# Substitutions in an antibody Fv against a glutaredoxin domain-containing protein

The target is a glutaredoxin domain-containing protein from Cafeteria roenbergensis.

Target sequence: MPRLLTVSAASRAEDDSHDDFKPVSKVDTSNVSETISKIVTENPIVLFMKGTPQQPMCGFSNRVVMIMNMHGLPYHAVNVLADPAIREGIKAFSDWPTIPQLYVKGEFVGGCDIVSDMHEDGSLADTLKAAE

Starting Fv, numbered sequentially along each chain: VH: QVQLQQSDAELVKPGASVKISCKASGYTLIELVMHWVKQKPEQGLEWIGYIDIYEGDTKYNEKFKGKATLTADKSSSTAYMQLNSLTSEDSAVYFCKMIYRGYWGQGTTLTVSS VL: DIVMTQSQKFMSTSLGNRVSVTCKASQNIGKFLAWFQQKPGQSPKTLIYSATKRNSGVPDRFTGSGSGTDFTLTINNVQSEDLAEYFCQQYRRMPLTFGGGTKLEIK

Backbone model:
Amino acid sequence: MPRLLTVSAASRAEDDSHDDFKPVSKVDTSNVSETISKIVTENPIVLFMKGTPQQPMCGFSNRVVMIMNMHGLPYHAVNVLADPAIREGIKAFSDWPTIPQLYVKGEFVGGCDIVSDMHEDGSLADTLKAAE
Amino acid sequence: QVQLQQSDAELVKPGASVKISCKASGYTLIELVMHWVKQKPEQGLEWIGYIDIYEGDTKYNEKFKGKATLTADKSSSTAYMQLNSLTSEDSAVYFCKMIYRGYWGQGTTLTVSS
Amino acid sequence: DIVMTQSQKFMSTSLGNRVSVTCKASQNIGKFLAWFQQKPGQSPKTLIYSATKRNSGVPDRFTGSGSGTDFTLTINNVQSEDLAEYFCQQYRRMPLTFGGGTKLEIK
Repeated sequence: MPRLLTVSAASRAEDDSHDDFKPVSKVDTSNVSETISKIVTENPIVLFMKGTPQQPMCGFSNRVVMIMNMHGLPYHAVNVLADPAIREGIKAFSDWPTIPQLYVKGEFVGGCDIVSDMHEDGSLADTLKAAE
Repeated sequence: QVQLQQSDAELVKPGASVKISCKASGYTLIELVMHWVKQKPEQGLEWIGYIDIYEGDTKYNEKFKGKATLTADKSSSTAYMQLNSLTSEDSAVYFCKMIYRGYWGQGTTLTVSS
Repeated sequence: DIVMTQSQKFMSTSLGNRVSVTCKASQNIGKFLAWFQQKPGQSPKTLIYSATKRNSGVPDRFTGSGSGTDFTLTINNVQSEDLAEYFCQQYRRMPLTFGGGTKLEIK
């Protein structure tokens, strides 16, 4: 059940940097970086996307899913629309502004544009193969 | 082929504001995140920030918070940068660019002169 | 912030020679590095992205190498049109940062 993945509602003990002047955020991101790090290190290939591989919810996510289907390797998909903390946290984690985001062996590879270019020049196959 | 067309050069007085535009065209399916860069002679290139034209998300270099405000019109694929409280230190050439594959606008020269 | 250092501000060479422009990052940036060429009065032109990949239309006498913290742009068989300033830029972490530039003079 997806609601178990938001178990961090009881945030870690005190945030000692009570910065009231930061922009308002309703999403607790204090431990999301650790969650994302765990996901990308425990799974050889991870795609953070809008929607699911069976039902992508944006054209950029759909494009990457179509590319991944052409390569035929298994991967772990994370639907960021189901978890606002991950959606905001993944952009900070990678320092990359857009979704989708592809990770191989814990390393950020790129978003839709980079992955598409790598697919067209053949280097994506080599990158994905290294995860097996 | 992607093209980034910026608005014309501006000559303005200190204390004024200016709004520079950057229109993207000639693309099919490409992520439209517009970055802004300042170039002064002898001081090199500085990153100002970005805007995701589709989602409206922004991020600013701390140095430019309060100076620059980034907005976009997704229906026209146009990014805007407003510079406020202009001083002579804001005189520069300003570029819009996409970070990957190296699409650059032609530059917009801003001259702040009393 | 990641500091990008181009230790040579000026370089001088002759036609046909080989030159190397270096760039050092203060932190590991993997291959998230680009090289730009800027001629006087013009906007920058991207030569290399992903540290080693030539952009469309760039002559193969331009090559990029390196990964992590140490990067090199090599120009083989230097031509008169290569008179320009060359910048590196990292795009791994925000804020995006640029090297100070290397001006190439052709004698």

Every structure and binding effect described here is computed, not measured.

## Trial 1: VL M94Y

After VL M94Y, how well does this Fv bind?

Prediction: Probably far less well, so the starting design remains the current lead. VL Met94 rests against target Asp95 and hydrogen-bonds to it through its own backbone. With tyrosine, the Fv cannot be placed reliably, perhaps because the rigid ring does not fit where flexible methionine does.

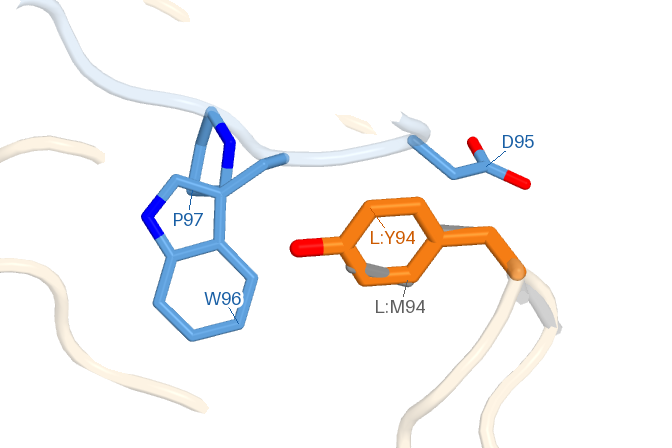
VL M94Y overlaid on the earlier pose, with the old side chain gray, the new one orange, and target Asp95, Trp96 and Pro97 blue. Each close-up shows one of several predicted models, with close polar atoms joined by dashes; the discussion ignores those that don't recur across predictions.

## Trial 2: VH Y54D

Is VH Y54D worth making?

Prediction: Probably, yes. A gain in binding is expected, and this becomes the current lead. The tyrosine lies against target Phe60, whereas the aspartate has no stable partner. Elsewhere, VL Tyr49 gains a hydrogen bond to target Asp117, so the benefit may be indirect.

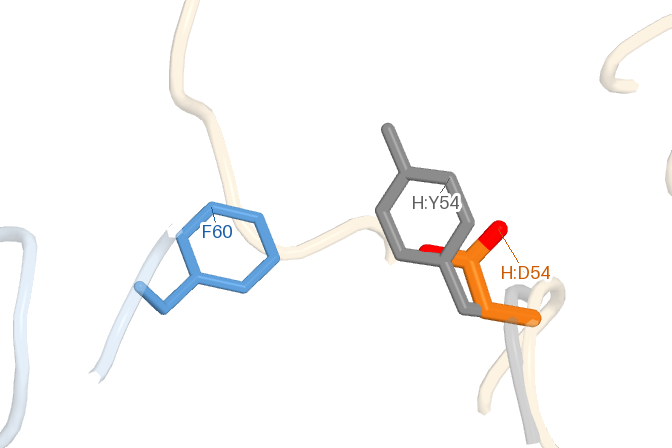
VH Y54D with target Phe60.

## Trial 3: VH L29V + VL Y91D

Which binds more strongly, VH L29V + VL Y91D or the current lead?

Prediction: The current lead appears stronger. VH Leu29 grazes target Phe60, Arg63 and Asp113, while the shorter valine reaches only Phe60. Either residue at VL 91 brushes target Trp96. VH Ile99 gains contact with that ring, but VL Tyr49 loses its hydrogen bond. Neither substitution can be blamed alone.

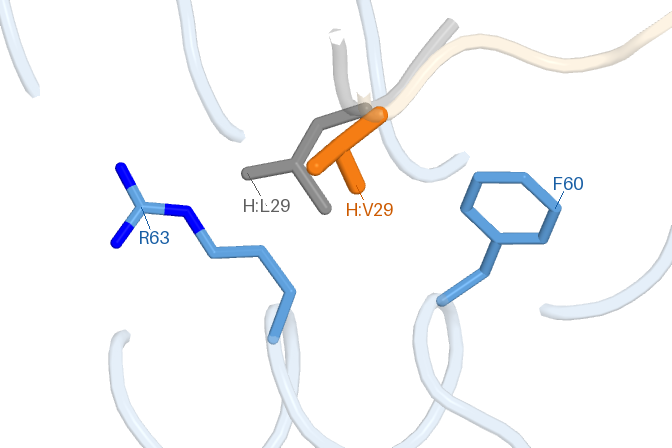
VH L29V with target Phe60 and Arg63.

## Trial 4: VL F32Y

How does binding fare after VL F32Y?

Prediction: It probably weakens. VL Phe32 sits against target Trp96 and Phe108. Tyrosine keeps the first, trades the second for target Ile114, and hydrogen-bonds to the backbone of target Val109. VH Leu29 also meets target Gly59. These gains may not repay the loss of an aromatic partner and of the VL Tyr49 hydrogen bond.

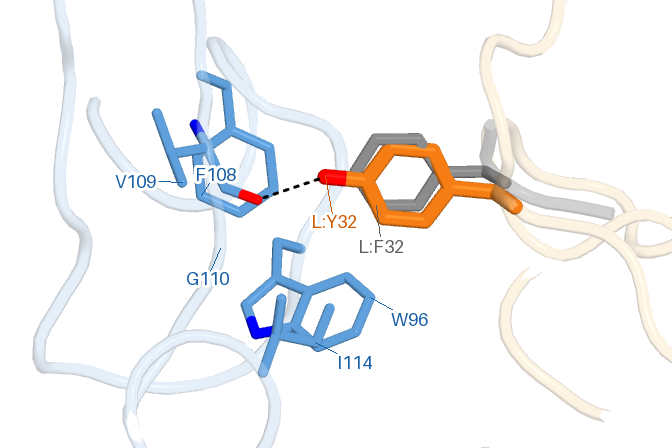
VL F32Y with target Trp96, Phe108, Val109 and Ile114.

## Trial 5: VH Y50L

Would VH Y50L pay off?

Prediction: Probably not; binding is expected to fall sharply. VH Tyr50 presses against target Pro97, and the leucine variant yields no trustworthy pose. Aromatic rings stack well on proline, and leucine's lack of a flat face may explain the loss.

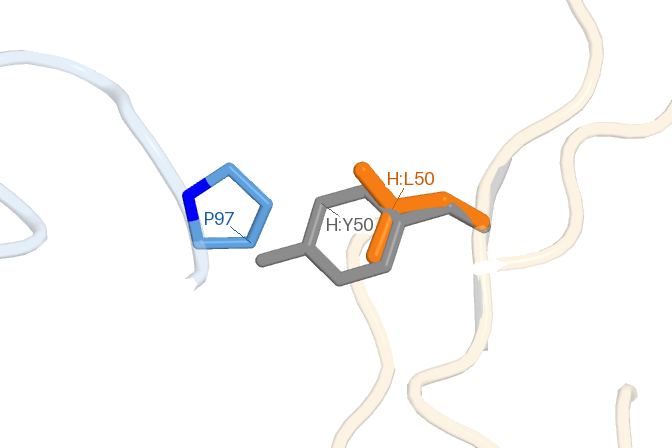
VH Y50L overlaid on the earlier pose, with target Pro97.

## Trial 6: VH D57I

How does VH D57I rank against the current lead?

Prediction: The current lead appears to bind far more strongly. VH Asp57 forms a salt bridge with target Lys91, which isoleucine only skims. Losing the charge pair is the likely cost, despite added contact between VH Leu29 and target Arg63.

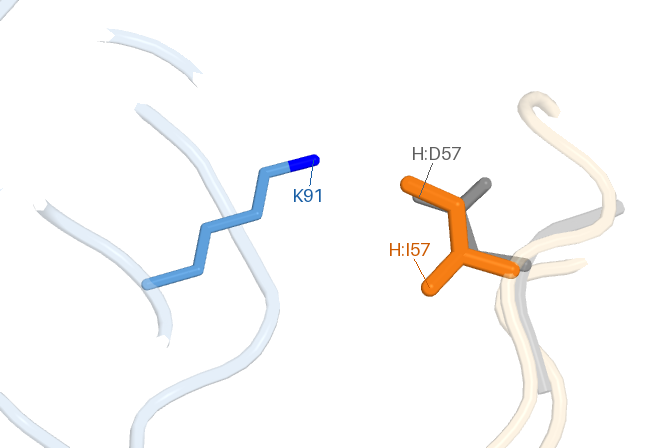
VH D57I with target Lys91.

## Trial 7: VH K59Q

With VH K59Q, how well does the Fv bind?

Prediction: Probably much less well. The salt bridge from VH Lys59 to target Asp95 dwindles to a glancing contact. Glutamine is polar but neutral, which suggests that the positive charge itself matters.

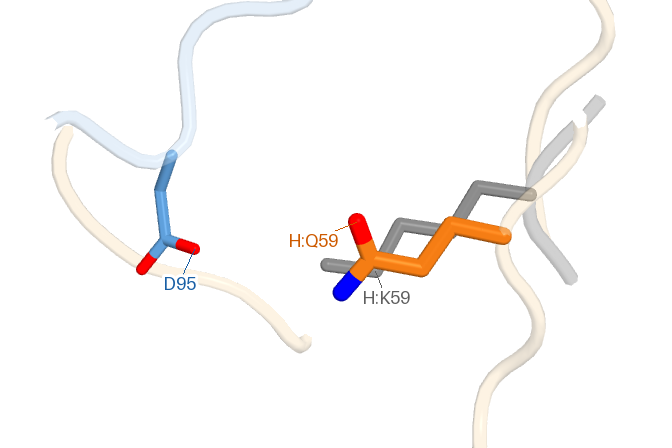
VH K59Q with target Asp95.

## Trial 8: VH V33L

Is there a case for VH V33L?

Prediction: Probably not; a large drop in binding is expected. VH Val33 nestles against target Pro97, and with leucine no dependable pose emerges. The space may be too tight for one more carbon.

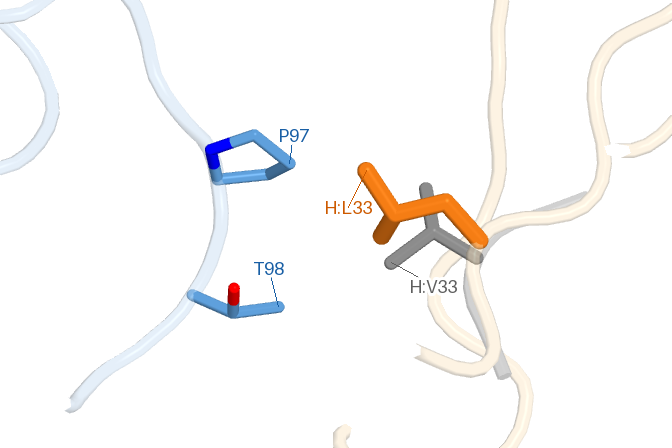
VH V33L overlaid on the earlier pose, with target Pro97 and Thr98.

## Trial 9: VH D52S + VH Y100R

Between VH D52S + VH Y100R and the current lead, which binds better?

Prediction: The current lead looks far stronger. VH Asp52 lightly touches target Pro97 and Thr98, while serine holds neither. VH Tyr100 covers target Asp113, Ile114 and Asp117, hydrogen-bonding to the last; arginine keeps only Asp113, adding a salt bridge. VH Glu31 no longer crowds that like charge, but the VL Tyr49 hydrogen bond disappears. This trial cannot apportion the loss between the substitutions.

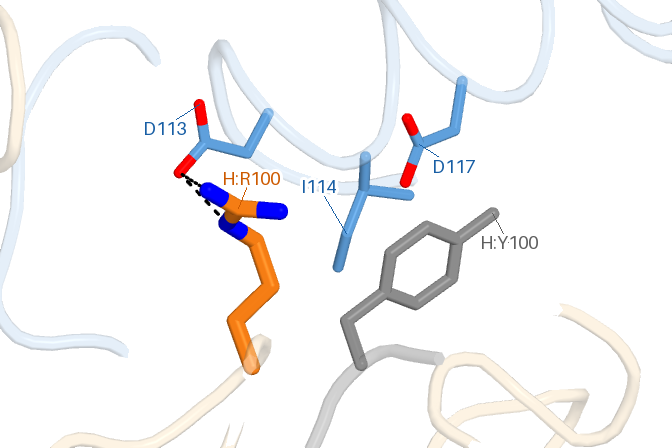
VH Y100R with target Asp113, Ile114 and Asp117.

## Trial 10: VH I30V + VH M34F

After VH I30V + VH M34F, how well does the Fv bind?

Prediction: Probably better, and both join the current lead. Either residue at VH 30 grazes target Phe60 and Asp113, and neither at VH 34 engages the target steadily. VH Leu29 gains packing with target Arg63, and VH Glu55 with target Lys91, while VH Tyr100 releases target Ile114 and Asp117. The loops may settle differently, but neither substitution can claim the credit alone.

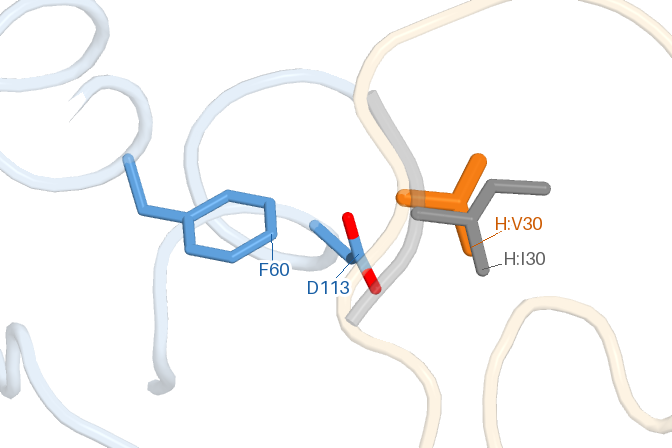
VH I30V with target Phe60 and Asp113.

## Trial 11: VL P95R

Is VL P95R worthwhile?

Prediction: Probably, yes; binding is expected to rise, and the substitution is kept. Neither residue makes lasting contact with the target. However, neighbouring VL Met94 now reaches target Trp96 and Pro97, perhaps because removing proline frees the loop. The gain comes despite VH Glu55 nearing the like charge of target Glu88.

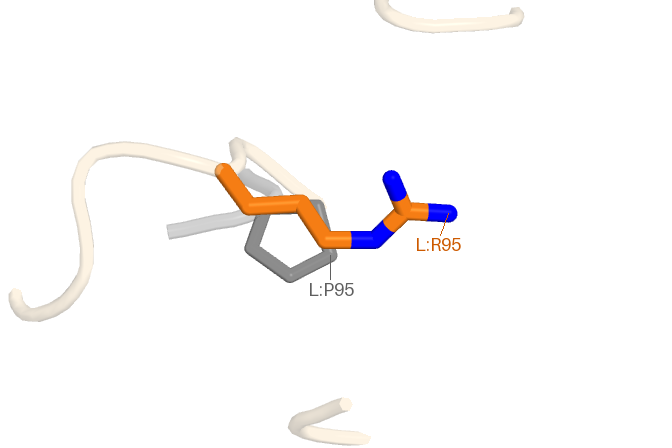
VL P95R, with no target residue near enough to draw.

## Trial 12: VH Y100P + VL R92Y

Which holds the target more tightly, VH Y100P + VL R92Y or the current lead?

Prediction: Probably the current lead, by a wide margin. Proline at VH 100 keeps target Asp113 and adds Ile114. VL Arg92 hydrogen-bonds to the backbone of target Ser94, whereas tyrosine engages Arg3 and Leu4 near the target's N-terminus. VH Leu29 and VL Tyr49 gain contacts, but VH Glu31 loses its hold on target Cys112 and a hydrogen bond to Asp113. Those losses may matter, and either substitution could be responsible.

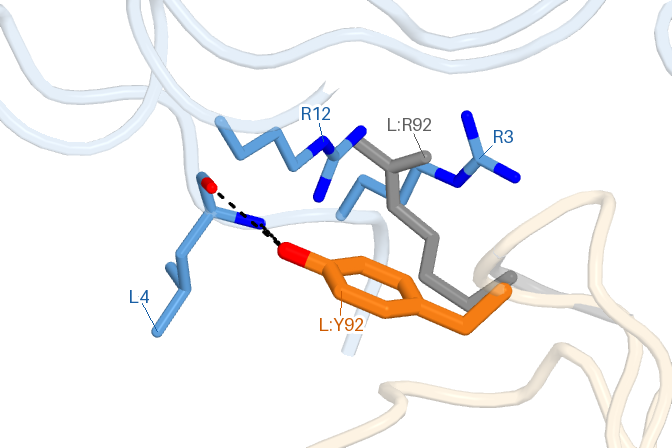
VL R92Y, the earlier binder overlaid on the new pose, with target Arg3, Leu4 and Arg12.

## Trial 13: VH Y100R

How well does the Fv bind after VH Y100R alone?

Prediction: Probably about as well as before, so the current lead stands. VH Tyr100 rests on target Asp113, while arginine forms salt bridges with both Asp113 and Asp117. The contacts do not explain why this brings no gain. The result casts suspicion on VH D52S in trial 9, although the surrounding design has since changed.

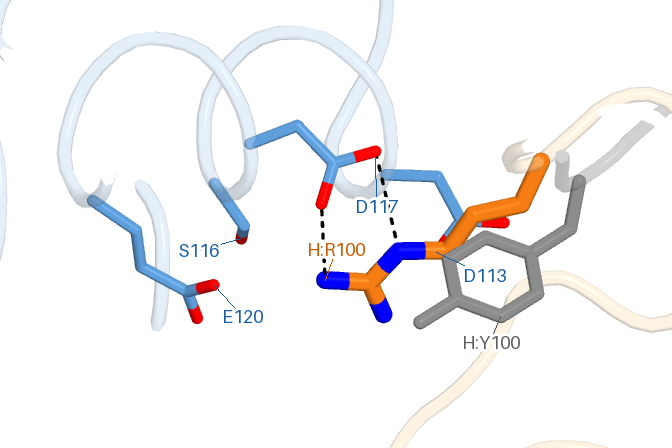
VH Y100R with target Asp113, Ser116, Asp117 and Glu120.

## Trial 14: VH R101D

Would VH R101D be worth it?

Prediction: Probably not; binding is expected to fall. VH Arg101 forms salt bridges with target Asp117 and Glu120. Aspartate forfeits both and sits near target Asp113, where repulsion is likely. VH Tyr100 meanwhile shifts from target Asp113 to Ile114 and Asp117.

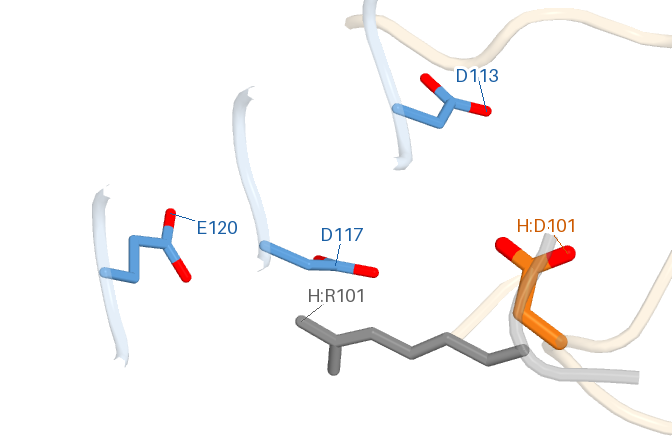
VH R101D with target Asp113, Asp117 and Glu120.

## Trial 15: VL R92K

Which is the stronger binder, VL R92K or the current lead?

Prediction: The current lead appears stronger. VL Arg92 hydrogen-bonds to the backbone of target Ser94, a residue that lysine merely brushes. Since the charge is unchanged, arginine's reach and bonding geometry probably make the difference.

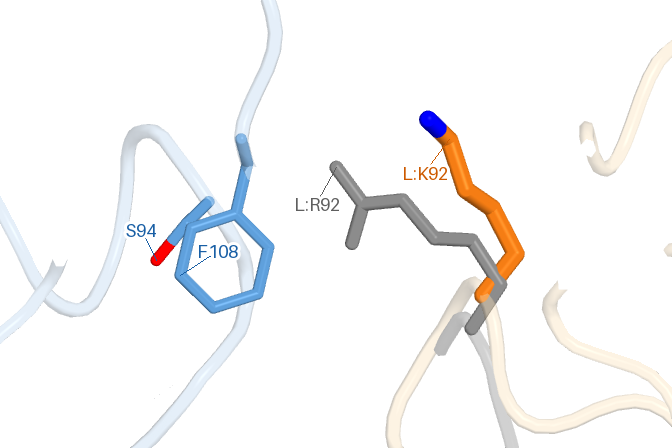
VL R92K with target Ser94 and Phe108.

## VH I30V + VH M34F + VH Y54D + VL P95R

The best design overall carries these four substitutions. It is predicted to bind far better than the starting Fv, through a confidently modelled interface in which VH Asp54 now lies against target Phe60.

Final Fv: VH: QVQLQQSDAELVKPGASVKISCKASGYTLVELVFHWVKQKPEQGLEWIGYIDIDEGDTKYNEKFKGKATLTADKSSSTAYMQLNSLTSEDSAVYFCKMIYRGYWGQGTTLTVSS VL: DIVMTQSQKFMSTSLGNRVSVTCKASQNIGKFLAWFQQKPGQSPKTLIYSATKRNSGVPDRFTGSGSGTDFTLTINNVQSEDLAEYFCQQYRRMRLTFGGGTKLEIK

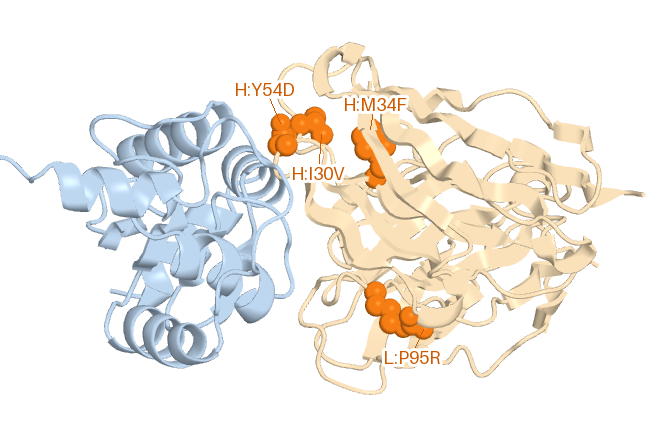
The whole final complex, with the target pale blue, the Fv pale orange and the substituted side chains as orange spheres.

## What does this target want from a binder?

The predictions favor close-fitting nonpolar and aromatic side chains around target Trp96 and Pro97: a small VH Val33, a flexible VL Met94, and the rings of VH Tyr50 and VL Phe32. VH Leu29 and VH Glu31 cover target Phe60, and the glutamate also hydrogen-bonds to target Thr98 and Cys112.

Around this core, they favor complementary charges. VH Glu55 and VH Asp57 meet target Lys91, VH Lys59 meets target Asp95, and VH Arg101 and VL Lys53 face the target's acidic helix at Asp117, Glu120 and Asp121. At VL 92, arginine suits the backbone of target Ser94.

They disfavor extra bulk or lost aromatic packing near target Pro97, and neutralizing or reversing a paired charge. Added hydrogen bonds and salt bridges do not guarantee improvement: the predicted gains here come from loop positions where the new residues make little direct contact.